# Design review: a nanobody against the DUF7793 domain-containing protein from Polyangium

The target is a DUF7793 domain-containing protein from Polyangium, and the sequence shown may be only one domain of it. The binder is a nanobody of 118 residues. Both chains are numbered sequentially as written here.

Target: MDSPQNPAHLDLTYEEDLLVVRLAGHYDLEVELCVQRARDAIEATYGYRLILLDARKIGTVTPEARKTMVTWSRGRKAPSAIAMFGANFSGMTLAKMVLSAVRVLSKRPMRFEFFETEAAARAWLGERREDLRKLVP

Starting design: QVQLVETGGGLVQAGGSLRLSCATSGFDSSKYDMGWYRQAPGKERELVASIFLFNTKIYADSVKGRFTISRDNAKNTISLEMNSLKPDDTAVYYCNILDIDYPPDSNWGQGTQVTVSS

Here is the predicted structure of the unmutated complex.
């Protein structure tokens, strides 16, 4: 299977205002920079970020990617909701630590939640979409 | 001042093809991520394709496999090749910068109408 534009089997798709990120392998700096550009694109378009993360096949998250994610987040003013599904316990614990640090260091509205299934994650994001739309001008 | 001029729209039958062009001026488009949007009557403007620095491309699921975004930095143009067009693709199409420091509301061109008849 050819994926010449995406590192580590990264798959990015827009579903209207929803950015769908499907992860495989290591989440390194190159992957993070690609996801950042996609997050910037939906923010520029809709004024908020609504994100579904498929973490069923995620590998390690590198220190460089974590640091860069924090740096990117400090410069952002748009509200966001992030749902991750399919991570194992260790991956979920690491993601929760990173996303909690991002939320504390940024003063913008940011919600995140973890799910076992894609369906549960999508249902939660549907509810958060309405909250986010009320926060944009 | 930033200017974006969309051309290439028209009336086509379902299953047909069109190639849209976006002429950019007033900025160096090679330094920015760029996108194509569409807005159908009564709907919000939707991002349908983006082309990032180093040629990474992302599409809406509704057009993936049918539309191709490309850029020619020497000519300051962004293109959208649309194949297998459907009536649901009927909309005014716009290009714009994908950068939060250049809010799109100040830059929209006139757009180009695409109408796909069944």

The chemical problem is a mixed surface. One side is a target helix where small alanines (A38, A41, A44) sit among charged residues: basic R37, acidic D40 and E43. Beside it runs a strand, D11 to E15, with acidic ends and a more hydrophobic middle that includes L12 and Y14. A loop around N6 adds polar groups, and R76 puts another positive charge near the far end of the helix. A binder has to cover the small, greasy parts without leaving charges badly matched.

The starting design met this surface with all three CDRs and part of its framework. D33 in CDR1 formed a salt bridge with R37. In CDR2, F52 lay against R37, A38 and A41, S50 hydrogen-bonded to Y14, and I58 covered L12, T13, Y14 and A38. The backbones of Y59 and D61 paired with that of Y14. CDR3 reached the helix through L98, I100 and P104, while framework K64 formed a salt bridge with D11.

Every structure and every effect on binding described below was computed, read from a structure prediction model's own assessment of the interface; none was measured.

## Round 1: N55A with I100L

Two substitutions were made on the starting design, the first current lead: N55A in CDR2 and I100L in CDR3. Together they made predicted binding far weaker, so the lead stayed as it was. N55 had only a glancing contact with the target's Q5. I100 did more, resting against E43, A44 and R76. The model could not place the variant with confidence, so no new contacts can be read. Leucine is as greasy as isoleucine but differently shaped, which may have mattered at position 100, though the pair cannot be separated.

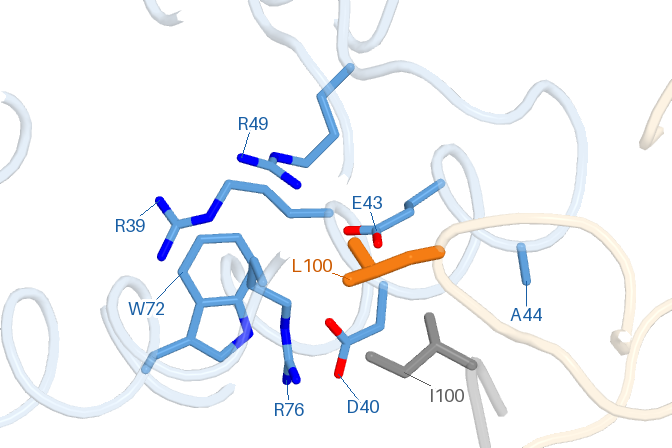
Close-up of I100L laid onto the earlier design's pose, with the old side chain in gray, the new one in orange, and target residues including E43, A44 and R76 in blue. In every panel, a dashed line is a polar contact in that particular model; the text follows the consensus of the predictions, so the two can differ.

## Round 2: D99E

This round made one substitution in CDR3, D99E, on the starting design. If D99E is made, binding to the target is likely to be much poorer, according to the model, and the lead did not change. D99 had made only slight contact with the target's A44. Glutamate keeps the negative charge and adds length, yet the model found no placement it trusted. So small a contact does not explain so large a predicted loss.

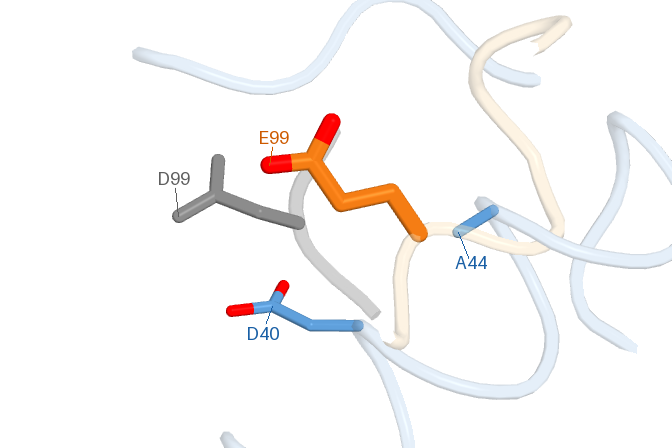
Close-up of D99E laid onto the earlier design's pose, with target residues D40 and A44.

## Round 3: D33N with F52N

Here D33N in CDR1 was combined with F52N in CDR2. Now, when it comes to this pair, predicted binding to the target gets much worse, and the starting design remained the lead. Both original residues worked around the target's R37: D33 through a salt bridge, F52 by lying over R37, A38 and A41. No reliable pose emerged for the variant. A likely reason is that asparagine brings neither the negative charge of D33 nor the broad aromatic surface of F52. The round does not show which loss counted for more.

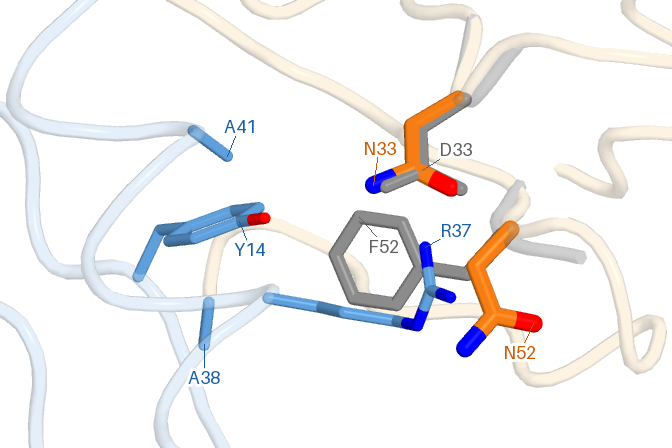
Close-up of D33N and F52N laid onto the earlier design's pose, with target residues Y14, R37, A38 and A41.

## Round 4: K31E with I100V

K31E in CDR1 and I100V in CDR3 were introduced together on the starting design. The predicted binding call for the pair was heavily weakened relative to the current lead, which was kept. K31 had no steady contact with the target, while I100 touched E43, A44 and R76. The model again gave no dependable placement. K31E reverses a charge and I100V trims a side chain, but the contacts do not say which of them did the harm.

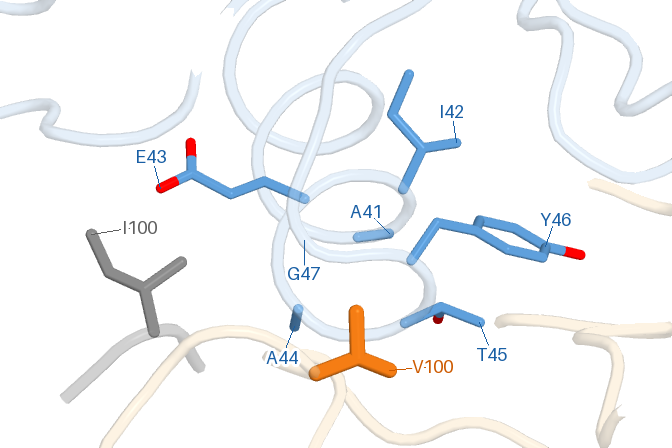
Close-up of I100V laid onto the earlier design's pose, with target residues including E43, A44 and T45.

## Round 5: I58V with I100V

This round again started from the starting design, pairing I58V in CDR2 with I100V in CDR3. Should both be made, recognition of the target is predicted to improve, and this variant became the current lead. V58 kept its contact with L12, T13 and Y14 but gave up A38. V100 now sat against D40 and E43. Nearby, T56 came to rest on N6, and the backbone of K57 hydrogen-bonded to N6. The slightly smaller side chains may have let CDR2 settle closer to the N6 loop. The gain belongs to the pair, but it does show that V100 is workable in the right company.

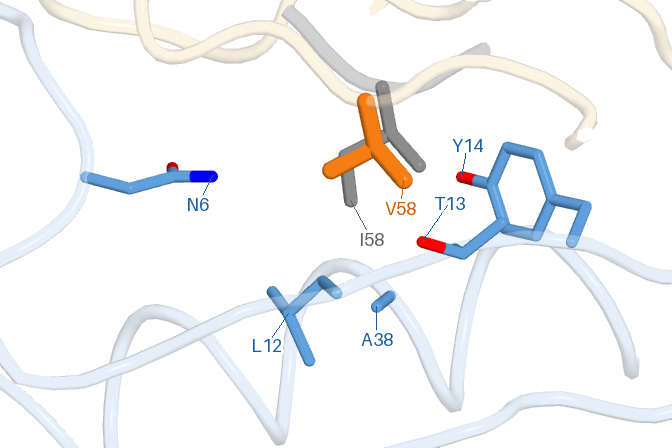
Close-up of I58V, with target residues N6, L12, T13, Y14 and A38.

## Round 6: T56S

On the new lead, one CDR2 residue was changed: T56S. The substitution strengthens binding to the target in the model's prediction, and it was carried forward. T56 had rested against the target's N6; S56 formed a hydrogen bond to it instead. Serine is smaller than threonine and still polar, which probably suits a polar asparagine well.

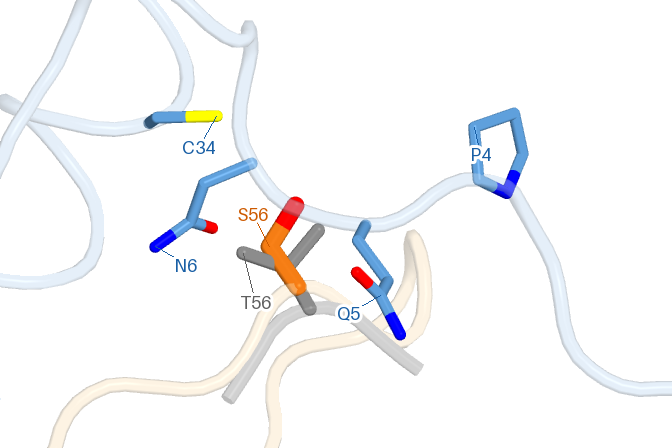
Close-up of T56S, with target residues P4, Q5, N6 and C34.

## Round 7: F54D

F54D placed an acidic residue in CDR2, on the lead carrying V58, V100 and S56. It made predicted binding far weaker, and the lead was retained. F54 had lain against the target's R37. On paper, an aspartate might pair with that arginine, but the model found no convincing pose. The likely cost was the loss of a large aromatic surface that a small charged side chain cannot replace.

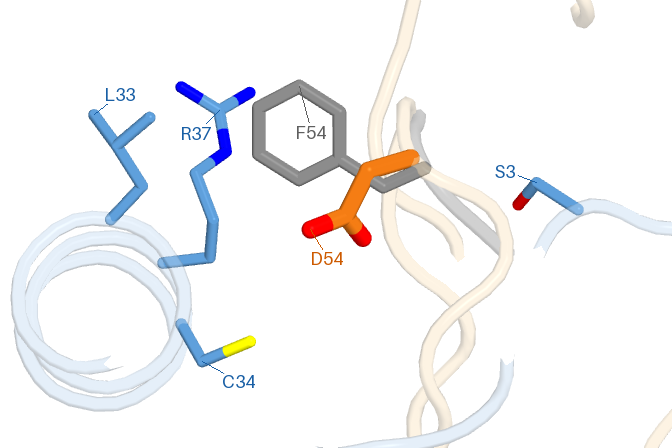
Close-up of F54D laid onto the earlier design's pose, with target residues S3, L33, C34 and R37.

## Round 8: L53M with V100D

L53M in CDR2 was joined with V100D in CDR3. If the two are made together, binding to the target is likely to be much poorer by the model's estimate, so the lead stood. L53 had only brushed R37, whereas V100 lay against D40, E43 and A44. The variant had no trustworthy placement. An aspartate at position 100 would put a negative charge near two acidic target residues, a probable source of repulsion, although L53M was not tested apart from it.

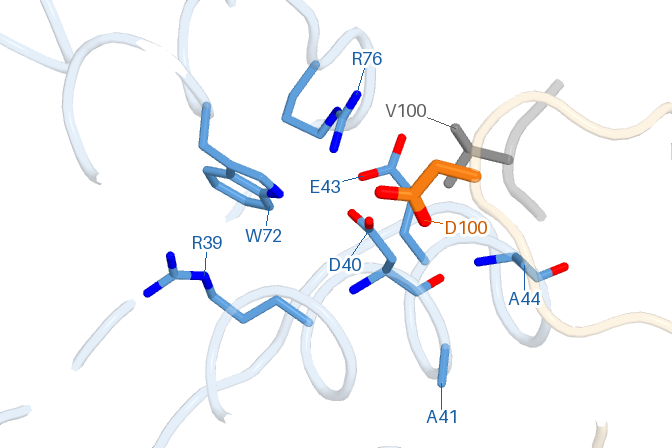
Close-up of V100D laid onto the earlier design's pose, with target residues including D40, E43, A44 and R76.

## Round 9: F54D with N55G

F54D returned, this time beside N55G, its neighbor in CDR2. Now, when it comes to this pair, predicted binding to the target gets much worse, and the lead was unchanged. F54 was still the residue against R37, while N55 made light contact with S3 and P4. No confident arrangement was found. The result fits the earlier F54D round, where losing the aromatic ring was the likely problem; what N55G added cannot be told.

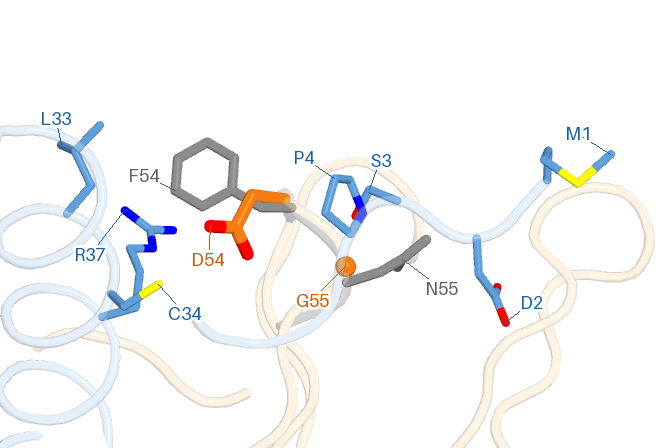
Close-up of F54D and N55G laid onto the earlier design's pose, with target residues including S3, P4, C34 and R37.

## Round 10: K57T

K57T changed a single residue in CDR2, next to S56. Its predicted binding call was heavily weakened relative to the current lead, which was kept. K57 had hydrogen-bonded to the target's N6 through its backbone, not its side chain. Threonine also has a backbone that could offer such a bond, yet the model gave no firm pose. The recorded contacts therefore leave the size of this loss unexplained.

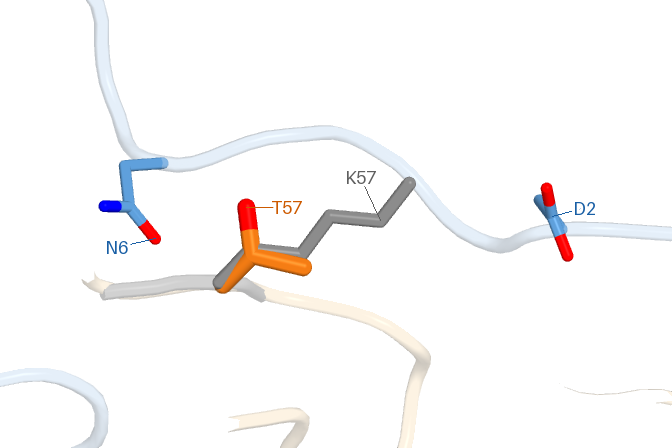
Close-up of K57T laid onto the earlier design's pose, with target residues D2 and N6.

## Round 11: L98Y with V100A

Two CDR3 substitutions were made together, L98Y and V100A. Should they be made, recognition of the target is predicted to deteriorate sharply; the lead did not move. L98 had rested on A41, and V100 on D40, E43 and A44. The variant could not be placed with confidence. One change adds bulk and a polar group while the other removes greasy surface, so a poorer fit along the helix is plausible, but the share of each is unknown.

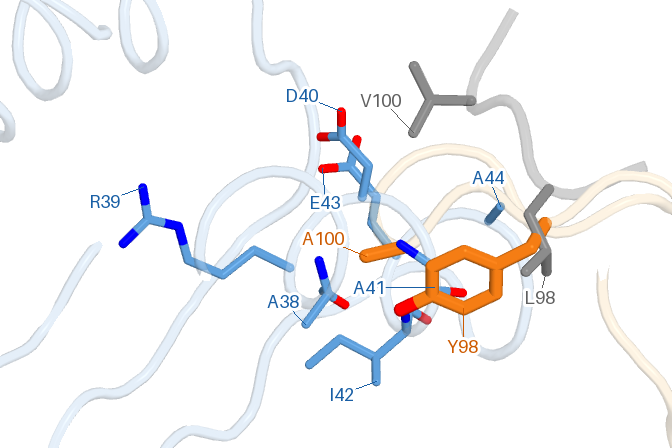
Close-up of L98Y and V100A laid onto the earlier design's pose, with target residues including D40, A41, E43 and A44.

## Round 12: V58I

V58I restored the starting residue at position 58 in CDR2, leaving the rest of the lead alone. The substitution greatly weakens binding to the target, in the model's prediction, and V58 stayed. V58 had covered L12, T13 and Y14. The starting design had held I58 against those same residues and A38, so isoleucine is not impossible there. With S56 and V100 in place, however, the model found no secure pose. The extra bulk may fit less well in this newer setting.

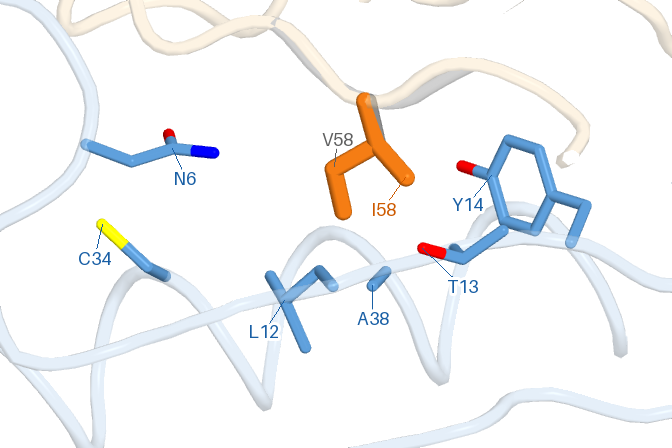
Close-up of V58I laid onto the earlier design's pose, with target residues including N6, L12, T13, Y14 and A38.

## Round 13: S56G

S56G removed the side chain at position 56 in CDR2. It made predicted binding far weaker, and the lead was kept. S56 had hydrogen-bonded to N6. In the variant, the whole binder shifted, and G56 was left with a faint contact to the target's E113. L47 lost its place on A41, and D61 its contact with T13. Glycine has no side chain with which to replace the serine's polar contact, which probably contributed.

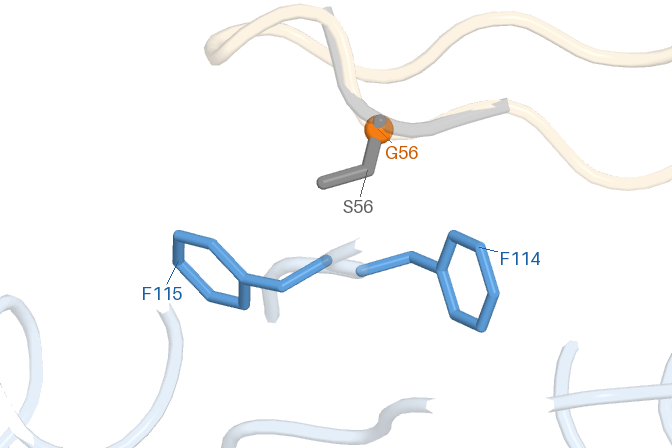
Close-up of S56G with the earlier binder laid onto the new pose, and target residues F114 and F115.

## Round 14: V58M with V100K

V58M in CDR2 was paired with V100K in CDR3. If both are made, binding to the target is likely to be poorer, the model predicted, and the lead was retained. M58 kept L12, T13 and Y14 and also reached L19 and A38. K100 left D40, E43 and A44 for R76, a residue of like charge. Elsewhere, F52 lost A38, S56 lost its hydrogen bond to N6, and D61 lost T13. Repulsion between K100 and R76 is a likely part of the cost, though the two substitutions were not separated.

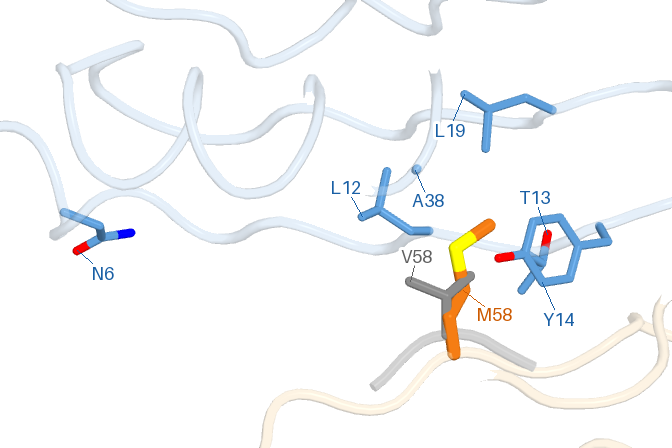
Close-up of V58M, with target residues N6, L12, T13, Y14, L19 and A38.

## Round 15: S50V

S50V replaced a small polar residue in CDR2 with a greasy one. Now, when it comes to S50V, predicted binding to the target gets much worse, and the lead held. S50 had both touched Y14 and hydrogen-bonded to it. Valine's side chain cannot form that bond, which probably explains at least part of the loss. No confident pose remained to show more.

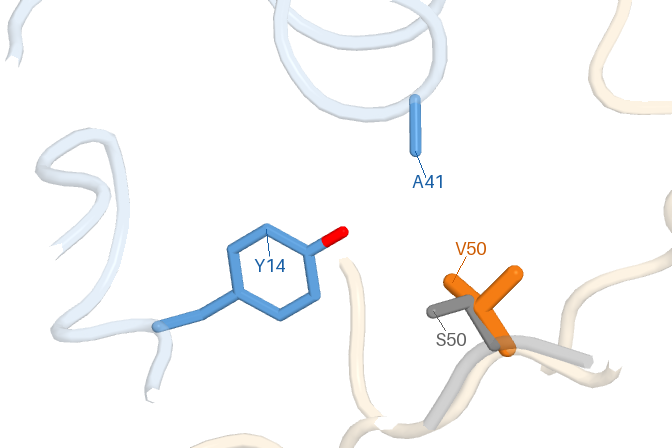
Close-up of S50V, with target residues Y14 and A41.

## Round 16: L53S with D105R

L53S in CDR2 was combined with D105R in CDR3. The predicted binding call was improved relative to the current lead, and both substitutions were carried forward. L53 had scarcely met R37; S53 hydrogen-bonded to it. Position 105 had no steady target contact before or after. Elsewhere, F54 gained C34, P104 gained A44, and D61 exchanged T13 for E15. A small polar side chain probably suits R37 better than leucine did, but D105R was never tested alone, so the gain stays with the pair.

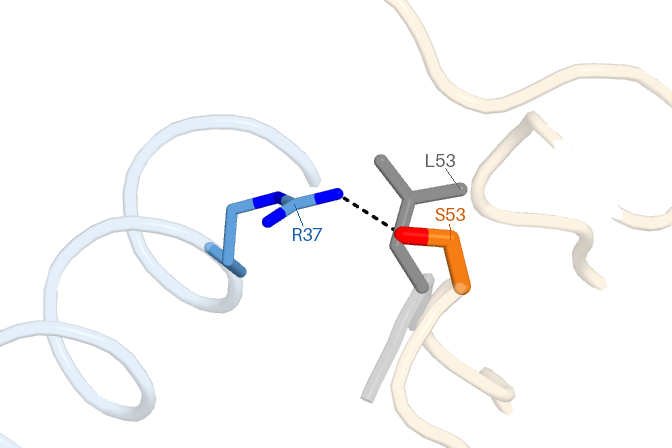
Close-up of L53S, with target residue R37.

## Round 17: Y59F

Y59F removed the hydroxyl group from a tyrosine at the end of CDR2. Should it be made, recognition of the target is predicted to continue essentially unaltered, and the lead kept Y59. The backbone pairing between position 59 and the target's Y14 survived, while the side chain of S56 gained a hydrogen bond to the backbone of Q5. Because the contact at position 59 runs through the backbone, the lost hydroxyl probably mattered little.

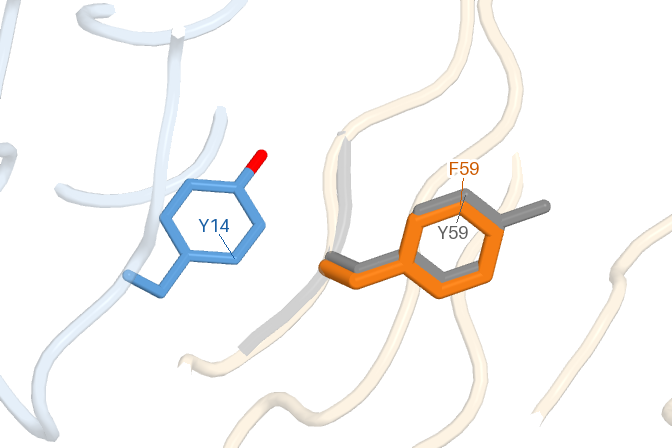
Close-up of Y59F, with target residue Y14.

## Round 18: L98P

L98P changed the CDR3 residue that rests on A41. The substitution greatly weakens binding to the target, the model predicted, and L98 stayed. P98 still touched A41, just as leucine had. The listed contact therefore does not explain the loss.

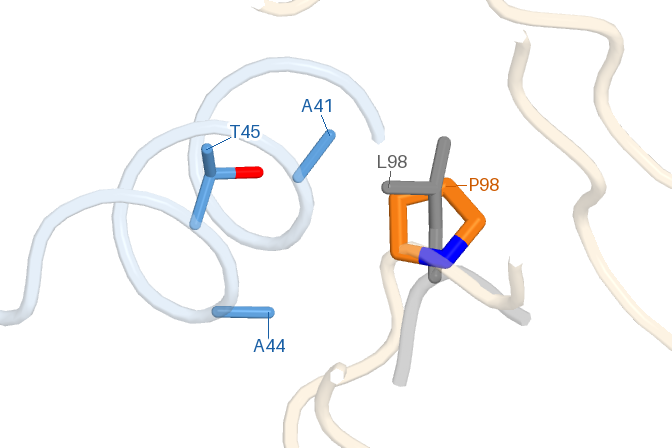
Close-up of L98P, with target residues A41, A44 and T45.

## The final design

The last lead is the best design overall. It differs from the start by L53S, T56S, I58V, I100V and D105R. It was predicted to bind far better than the starting design, with a confidently modelled interface.

Final design: QVQLVETGGGLVQAGGSLRLSCATSGFDSSKYDMGWYRQAPGKERELVASIFSFNSKVYADSVKGRFTISRDNAKNTISLEMNSLKPDDTAVYYCNILDVDYPPRSNWGQGTQVTVSS

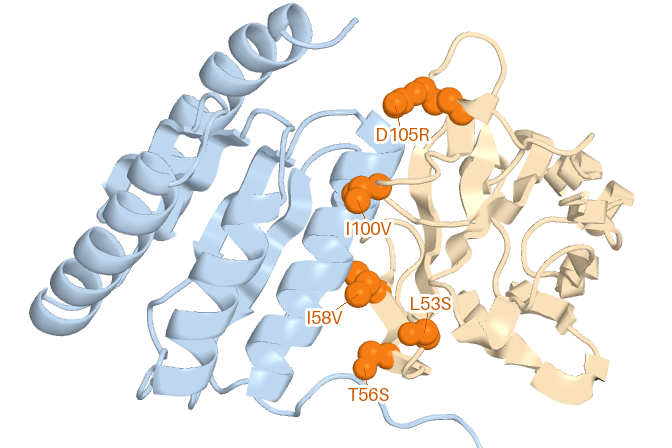
The whole final complex, with the target in pale blue, the binder in pale orange, and the side chains that differ from the start as orange spheres.

## What this target wants from a binder

Around R37, the predictions favor a negative charge at D33, aromatic rings at F52 and F54, and a small polar residue at 53. F54D failed both alone and with N55G. The evidence for D33 and F52 comes from one joint round, and that for S53 from a pair with D105R.

Along the strand and the N6 loop, they favor small, well-matched side chains. S50 should keep its polar contact with Y14. At 56, serine did better than threonine, and glycine did much worse. At 58, valine is the safest choice in the final setting: isoleucine alone was costly there, and methionine was tried only beside V100K. K57 is best left alone, even though its contact does not explain why. Position 59 tolerates phenylalanine.

On the helix, L98 is worth keeping against A41. At 100, valine served in the best designs, but it failed beside K31E, and every other residue there was tested with a partner. Charge looks risky at that position, with D40 and E43 on one side and R76 on the other. D99 also appears sensitive, for reasons the contacts do not reveal.

Y37 against T45, K64 paired with D11, and P104 near A44 complete the modelled interface. None was varied, so their importance remains an inference from the contacts.